Student: The target is oligoribonuclease from Pseudomonas, with this sequence: MTRSQRRLPWLDLETTGFTELFDRRVYEHRILEIGAVVTDEHFTVLASTSIVIQQPMVRVLELSDEAVTRMHTNNGLFDEVVKSFTTLKAAEHQLIQFYRQNGVSKKVEPLCGSGIHFDRMFIEAQMPELHDFLYYRNLDISSVKEFLKTVSPSFEPSKRQQHRALPDILESVAEAKTYRALLAPLLEQD

The starting nanobody, numbered sequentially along its chain, is: QVQLQESGGGLVQPGSSLRLSCAASGFTFSKYSMHWVRQAPGKGPEWVSIILASGNKSNYATSVKGRFSISRDNPSKTLYLQMNSLRPEDSAVYYCARSGDDDDNFLQTFEQGEYRGQGTQVTVSS

This is the structural model for those sequences.
Amino acid sequence: MTRSQRRLPWLDLETTGFTELFDRRVYEHRILEIGAVVTDEHFTVLASTSIVIQQPMVRVLELSDEAVTRMHTNNGLFDEVVKSFTTLKAAEHQLIQFYRQNGVSKKVEPLCGSGIHFDRMFIEAQMPELHDFLYYRNLDISSVKEFLKTVSPSFEPSKRQQHRALPDILESVAEAKTYRALLAPLLEQD
Amino acid sequence: QVQLQESGGGLVQPGSSLRLSCAASGFTFSKYSMHWVRQAPGKGPEWVSIILASGNKSNYATSVKGRFSISRDNPSKTLYLQMNSLRPEDSAVYYCARSGDDDDNFLQTFEQGEYRGQGTQVTVSS
Repeated sequence: MTRSQRRLPWLDLETTGFTELFDRRVYEHRILEIGAVVTDEHFTVLASTSIVIQQPMVRVLELSDEAVTRMHTNNGLFDEVVKSFTTLKAAEHQLIQFYRQNGVSKKVEPLCGSGIHFDRMFIEAQMPELHDFLYYRNLDISSVKEFLKTVSPSFEPSKRQQHRALPDILESVAEAKTYRALLAPLLEQD
Repeated sequence: QVQLQESGGGLVQPGSSLRLSCAASGFTFSKYSMHWVRQAPGKGPEWVSIILASGNKSNYATSVKGRFSISRDNPSKTLYLQMNSLRPEDSAVYYCARSGDDDDNFLQTFEQGEYRGQGTQVTVSS
């Protein structure tokens, strides 16, 4: 029996701010960092990358509210943005190649992450080639968490959010592994 | 013609404080964000701090956060950097620099020599 190997794309963005759907702020805010991971269907990490985006710091500081400014100053992201020479367009191409090189096929597997609809708004507005590469369905770990809370209302997994794209998406992968381990014994049949 | 003149550097012991000043002329100072950049011998330029045109927001490199304070006085067209708790690794030539247009890459623009002064030397040694 030949088993098809799934290759799942994971993504997280760090930005100058939270996007409000009806406030149109996704066109004003800037992407600062992209974290990407490829896993198999068991959520084993097969490859990862992190890309810091070149952005004008005047615009970054203007767009970032006090909380975002404090967060990205303290976690070092703003220091890296100042030094970056990678344009958003170059990062988009690098990300598509990263996915292709690691076995992700165009428009096949759902995009994985946490709160992925926010990332999709930035991708659609600012990275149209990546948008065209990705499949429209999501595997959103935050939705799985909310579903589990309907069974156990006090369910609240511990998370260490660094607000850096690669560490944060790796935490989402680890969370997904936990959920898979909980569910697999109930669904698997010999 | 953009002109920027830094002053206030010197030789000091670790733990000391210094205040740098930058006098600006040749442009409408209050309309531009301003930066401090430092460069140690044999190293590339290192961004230190930014303050927006109005003075309402500022930010710092992680290496100086909590020790350095940027300010500006728009009527006198002067930019300041208060440097406290100085360390030997803070030794460098300190430059003030004006932002270019809204979308500039600051370090690229700085390395091209546009919109910066000649620098003032800060040396921290025991």

Every structure and binding outcome discussed here is predicted by computation rather than measured.

What happens with S33D, in the binder's CDR1?

Tutor: Computed binding goes down. The binder's Ser33 only grazes the target's Val58, and with aspartate there the mutant cannot be placed reliably on the target. A charge is probably unwelcome so close to a hydrophobic side chain. The starting design remains the running best.

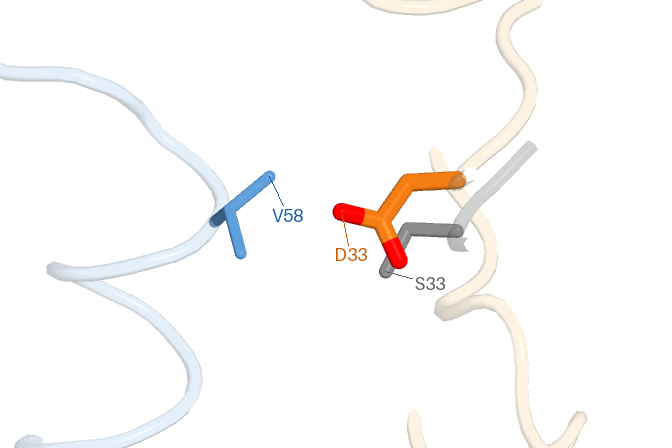
S33D is shown beside the target's Val58, with the old side chain gray, the new one orange and the target blue. Here and below, any dashes link polar atoms that lie close in one sampled model; the text follows the consensus of the predictions, so the two can differ.

Student: What about D104A, in CDR3?

Tutor: Computed binding goes up, and this mutant becomes the running best. The binder's Asp104 just brushes the target's Pro56, whereas Ala104 rests against Gln54 in the same target loop. A small, uncharged side chain may approach more easily, since it has no charged group to pull out of water.

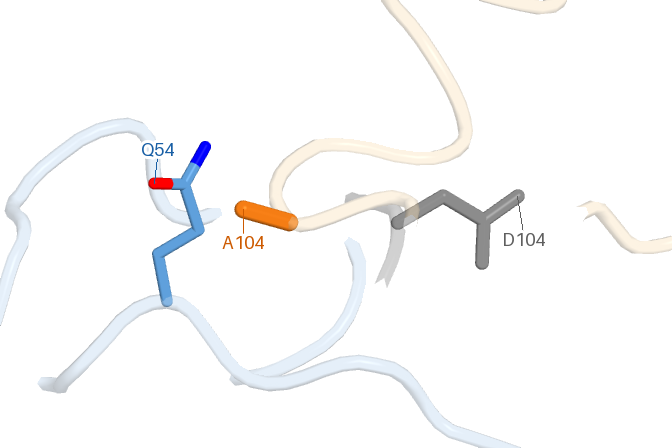
D104A is shown with the target's Gln54, the old binder overlaid on the new pose.

Student: And N105S, at the neighboring position?

Tutor: Computed binding stays about the same. The binder's Asn105 lies against the target's Gln54 and Phe85, while the shorter serine keeps only Gln54. The Phe85 contact from this position seems to add little. Asn105 stays.

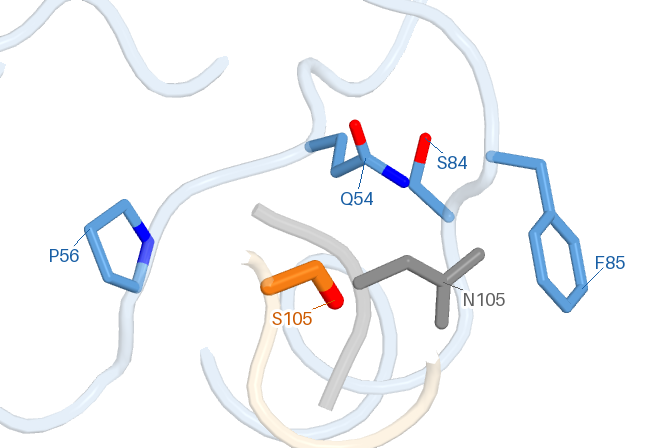
N105S is shown among the target's Gln54, Pro56, Ser84 and Phe85.

Student: How does D101P, also in CDR3, fare?

Tutor: It sends computed binding up and is carried forward. The binder's Asp101 has no lasting contact with the target, but Pro101 sits against Val58 on a target helix. Next door, the binder's Asp102 gains a salt bridge to the target's Arg59. Proline offers a nonpolar ring and restricts the backbone, so it may both cover the valine and hold its neighbor toward the arginine.

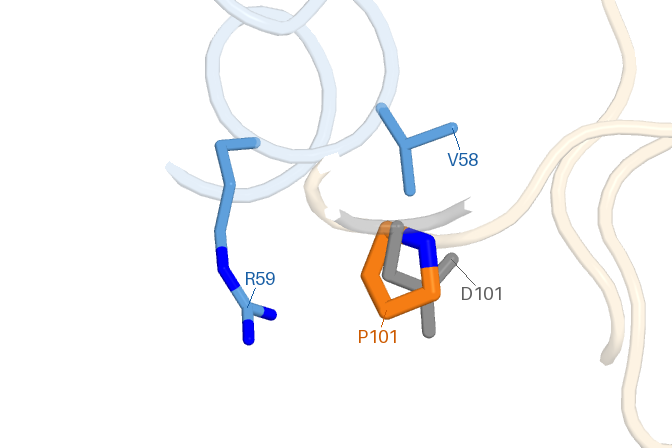
D101P is shown with the target's Val58 and Arg59.

Student: What does D102I do?

Tutor: With this mutation, computed binding goes down. The salt bridge from the binder's Asp102 to the target's Arg59 disappears, and isoleucine finds no stable contact in exchange. That suggests the charge pairing is useful, and the running best keeps Asp102.

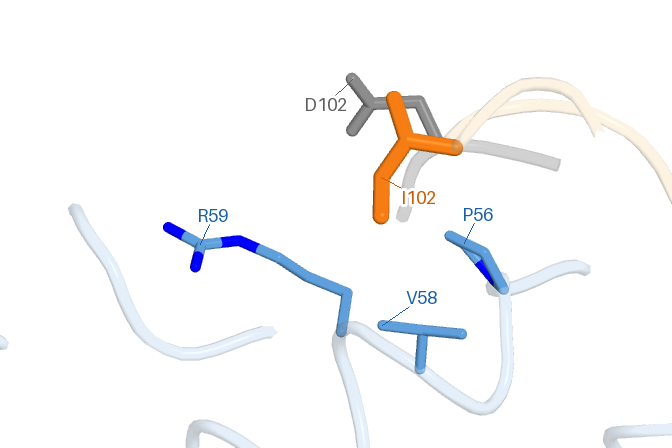
D102I is shown with the target's Pro56, Val58 and Arg59.

Student: Further along CDR3, what comes of L107M?

Tutor: Computed binding goes down, so Leu107 stays. Both leucine and methionine lean on the target's Val82, but in the mutant the binder's Ala104 loses its contact with the target's Gln54. The more flexible methionine may support the loop less well, with the cost appearing a few residues away.

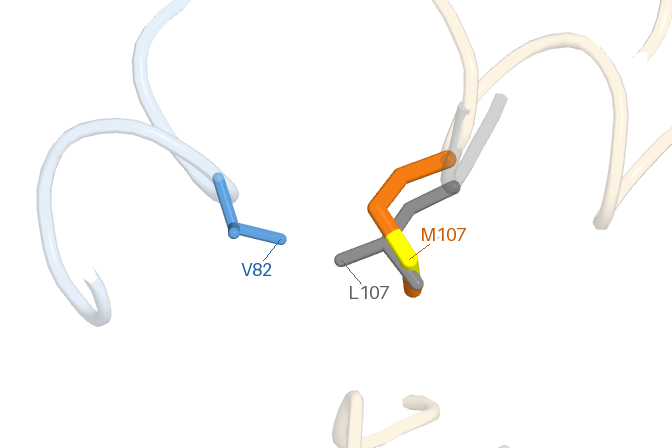
L107M is shown against the target's Val82.

Student: And D103G, in the same loop?

Tutor: This takes computed binding down and is not kept. The binder's Asp103 hardly reaches the target's Pro56, and glycine only skims Gln54 and Pro56. The clearer change is that the binder's Ala104 again comes away from the target's Gln54. Glycine gives the backbone more freedom, which could loosen this stretch of CDR3.

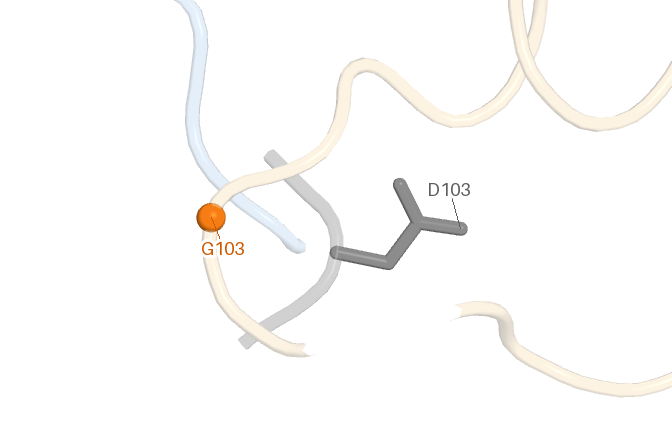
D103G is shown with the old binder overlaid on the new pose and no target residue near enough to draw.

Student: Turning to CDR2, what is the result of K57W?

Tutor: Computed binding goes down sharply. The binder's Lys57 lies along the target's Leu61 and hydrogen-bonds to the backbone of Leu61 and Ser64. With tryptophan, no dependable binding arrangement emerges. Lysine combines a flexible nonpolar stem with a tip that donates hydrogen bonds, and a rigid ring probably cannot reproduce that reach. Lys57 stays.

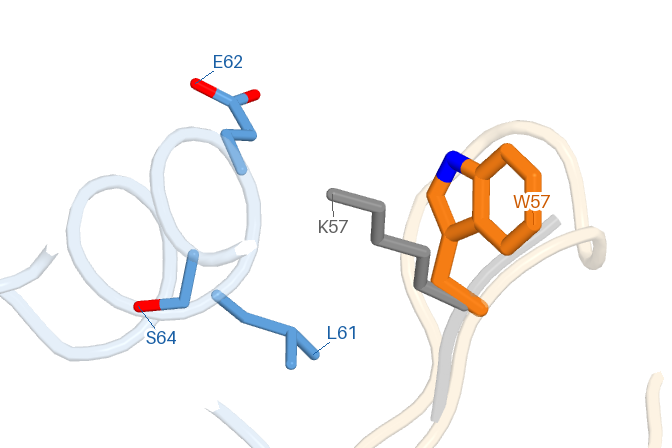
K57W is shown with the target's Leu61, Glu62 and Ser64, the mutant overlaid on the earlier design's pose.

Student: What about I50L, also in CDR2?

Tutor: Computed binding goes up, making this the running best. Isoleucine and leucine both touch the target's Met57, Val58 and Leu61, a hydrophobic patch on the helix, so the contacts alone do not explain the gain. Leucine branches further from the backbone and may simply fit the patch better.

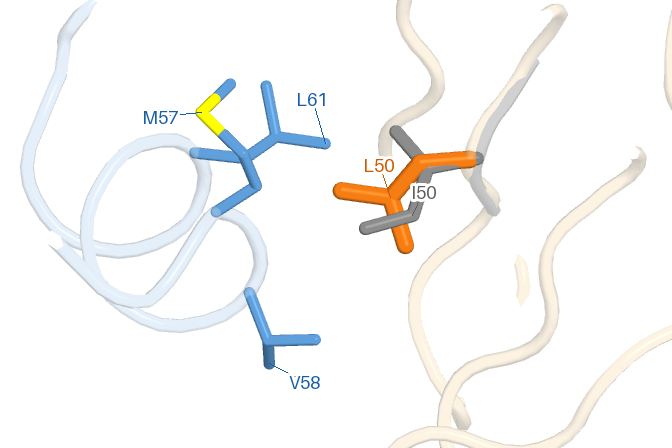
I50L is shown with the target's Met57, Val58 and Leu61.

Student: Back in CDR3, how does N105I turn out?

Tutor: Computed binding goes down a long way, and Asn105 is retained. In the running best, this binder residue makes only glancing contact with the target's Gln54, yet the isoleucine mutant has no convincing placement at all. Losing so faint a contact hardly accounts for that. Isoleucine branches right beside the backbone, unlike asparagine or serine, and may disturb the loop's shape.

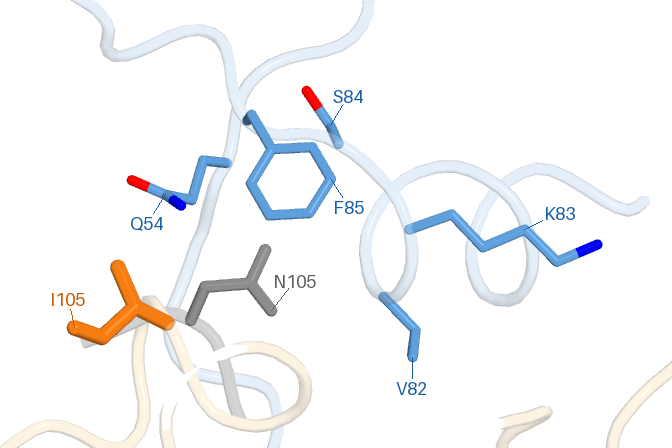
N105I is shown with the target's Gln54, Val82, Lys83, Ser84 and Phe85.

Student: What does S58N do in CDR2?

Tutor: It leaves computed binding essentially unchanged. Serine and asparagine each barely reach the target's Leu61, so this binder position seems to contribute little directly. Ser58 stays.

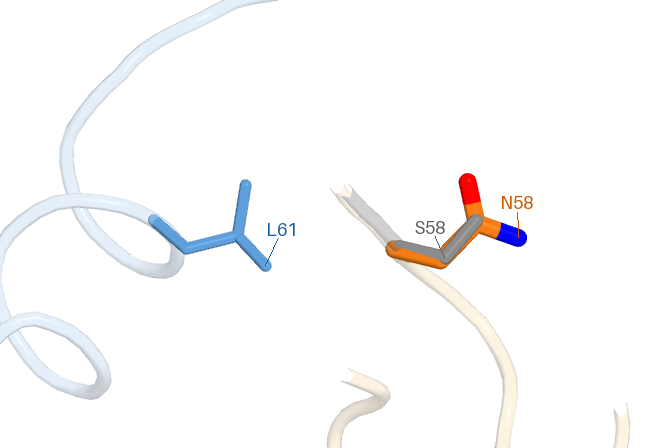
S58N is shown near the target's Leu61.

Student: And L107W, in CDR3?

Tutor: Computed binding goes down steeply. The binder's Leu107 fits against the target's Val82, whereas the tryptophan mutant settles into no trustworthy position. The ring is probably too bulky. Taken with the methionine result, this suggests that shape matters here as well as hydrophobicity, and leucine is kept.

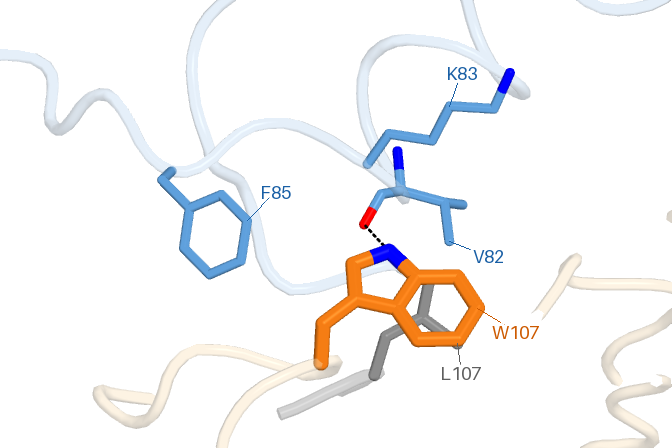
L107W is shown with the target's Val82, Lys83 and Phe85.

Student: What happens with G100D, near the start of CDR3?

Tutor: Computed binding goes up by a large margin, and the mutant becomes the running best. The binder's Gly100 makes no consistent contact, and Asp100 itself only grazes the target's Val58. The main changes lie elsewhere. The binder's Pro101 regains its contact with Val58, which had lapsed in the previous running best, and its Ala104 now meets the target's Gln55. Meanwhile, the binder's Asn59 loses a hydrogen bond to the target's Thr73. A plausible reading is that replacing the flexible glycine steadies CDR3 in a shape that suits the target.

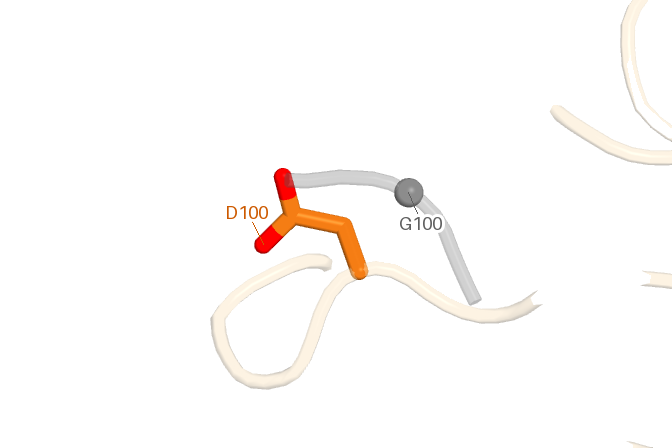
G100D is shown with no target residue close enough to draw.

Student: How does L52V, in CDR2, compare?

Tutor: Here computed binding goes down heavily. The binder's Leu52 spans the target's Leu61 and Glu62, while the shorter valine reaches only Leu61. The hydrogen bond from the binder's Asn59 to the target's Thr73 returns, but evidently does not compensate. Leucine's extra length appears important, so it stays.

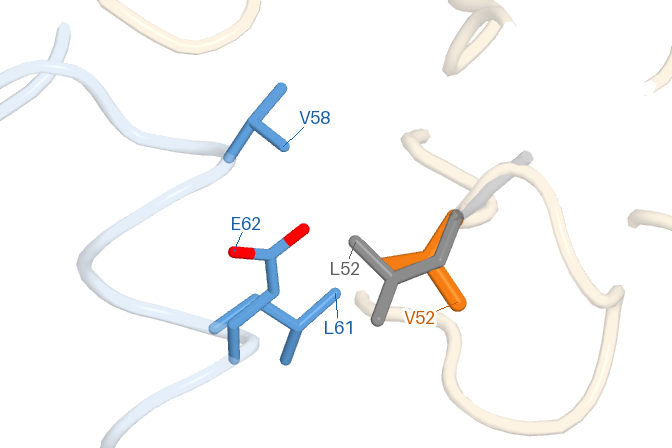
L52V is shown with the target's Val58, Leu61 and Glu62.

Student: What about K57Y?

Tutor: Computed binding goes far down. In the running best, Lys57 hydrogen-bonds to the target's backbone at Leu61, Glu62 and Ser64 while resting on Leu61. The tyrosine mutant cannot be positioned with any confidence. Like tryptophan, tyrosine can donate a hydrogen bond, but it likely lacks the flexibility and compact charged tip that this site favors. Lys57 is kept.

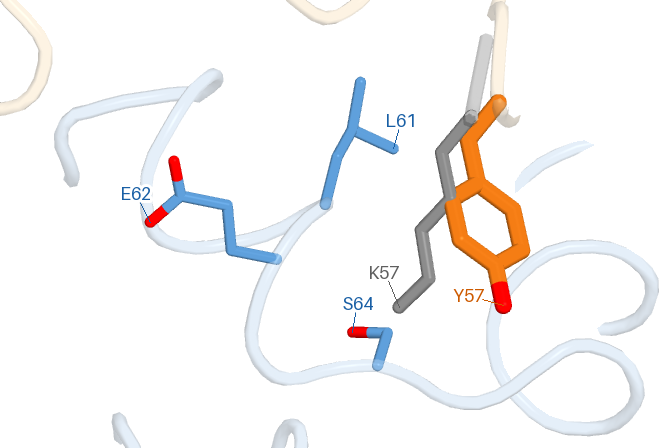
K57Y is shown with the target's Leu61, Glu62 and Ser64.

Student: What is the effect of N105M, in CDR3?

Tutor: Computed binding holds roughly level, so Asn105 remains. By now that binder residue forms a hydrogen bond to the target's Gln54, and methionine trades it for contact with the target's Phe85. Since serine and methionine are both tolerated, isoleucine's trouble looks more like branching than hydrophobicity, although each mutation is made on a different running best.

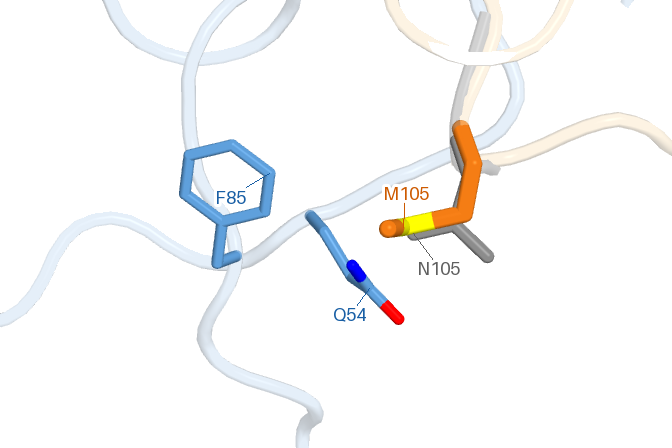
N105M is shown with the target's Gln54 and Phe85.

Student: And A104P, beside it?

Tutor: That brings computed binding down. The binder's Ala104 nestles against the target's Gln54, Gln55 and Pro56, but proline keeps only Gln54, and the binder's Asn105 loses its hydrogen bond to that residue. The binder's Asn59 regains its bond to the target's Thr73, and its Phe106 meets the target's Val82, without making up the difference. Proline's fixed backbone may bend the loop unfavorably at this position. Ala104 stays.

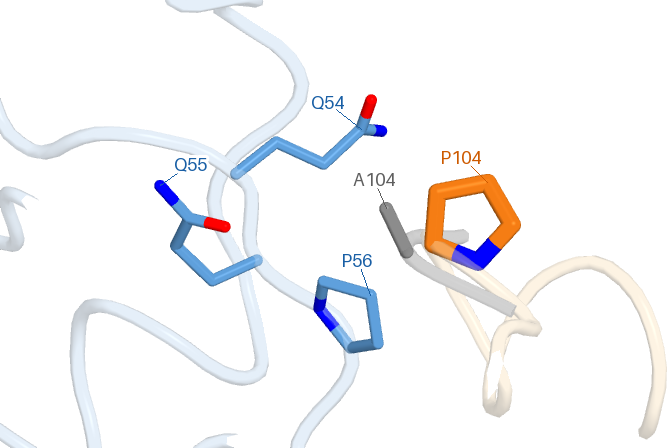
A104P is shown with the target's Gln54, Gln55 and Pro56.

Student: Which design comes out best overall?

Tutor: The one carrying I50L, G100D, D101P and D104A. Its computed binding is far above that of the start, and its interface is predicted with confidence. Its sequence is: QVQLQESGGGLVQPGSSLRLSCAASGFTFSKYSMHWVRQAPGKGPEWVSLILASGNKSNYATSVKGRFSISRDNPSKTLYLQMNSLRPEDSAVYYCARSDPDDANFLQTFEQGEYRGQGTQVTVSS

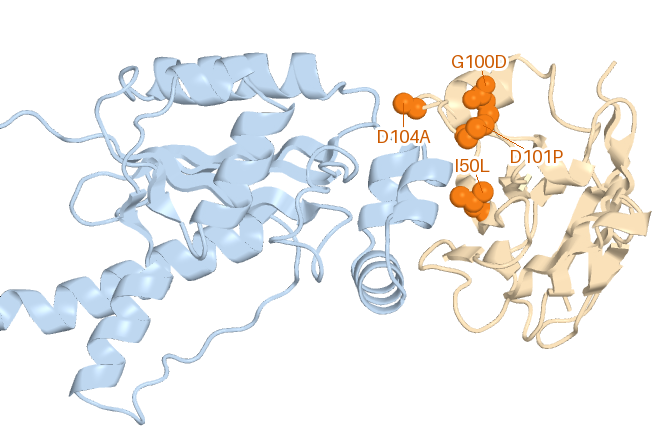
The whole final complex is shown with the target pale blue, the binder pale orange and the side chains that differ from the start as orange spheres.

Student: So what does this target want from a binder?

Tutor: The predictions favor well-fitted nonpolar cover for the target's helical patch of Met57, Val58 and Leu61. The binder supplies it with Leu50, Leu52 and Pro101, alongside a small, uncharged Ser33. Polar contacts flank the patch, with the binder's Lys57 bonding to the target's backbone and its Asp102 pairing with the target's Arg59.

In CDR3, they favor aspartate over glycine at 100 and 103, probably for loop shape, a small alanine at 104 against the target's Gln54 to Pro56, and leucine at 107 against the target's Val82 and Lys83. The binder's Trp47, Thr62, Lys65 and Gln108 add contacts across the target's Thr73, Asp79, Val82 and Phe85, though no mutant tests them. Binder positions 58 and 105 allow some variation.

For predicted binding, the things to avoid in the binder are aromatic rings at 57, a shorter side chain at 52, a negative charge at 33, loss of the charge at 102, proline at 104, isoleucine at 105, and methionine or tryptophan at 107.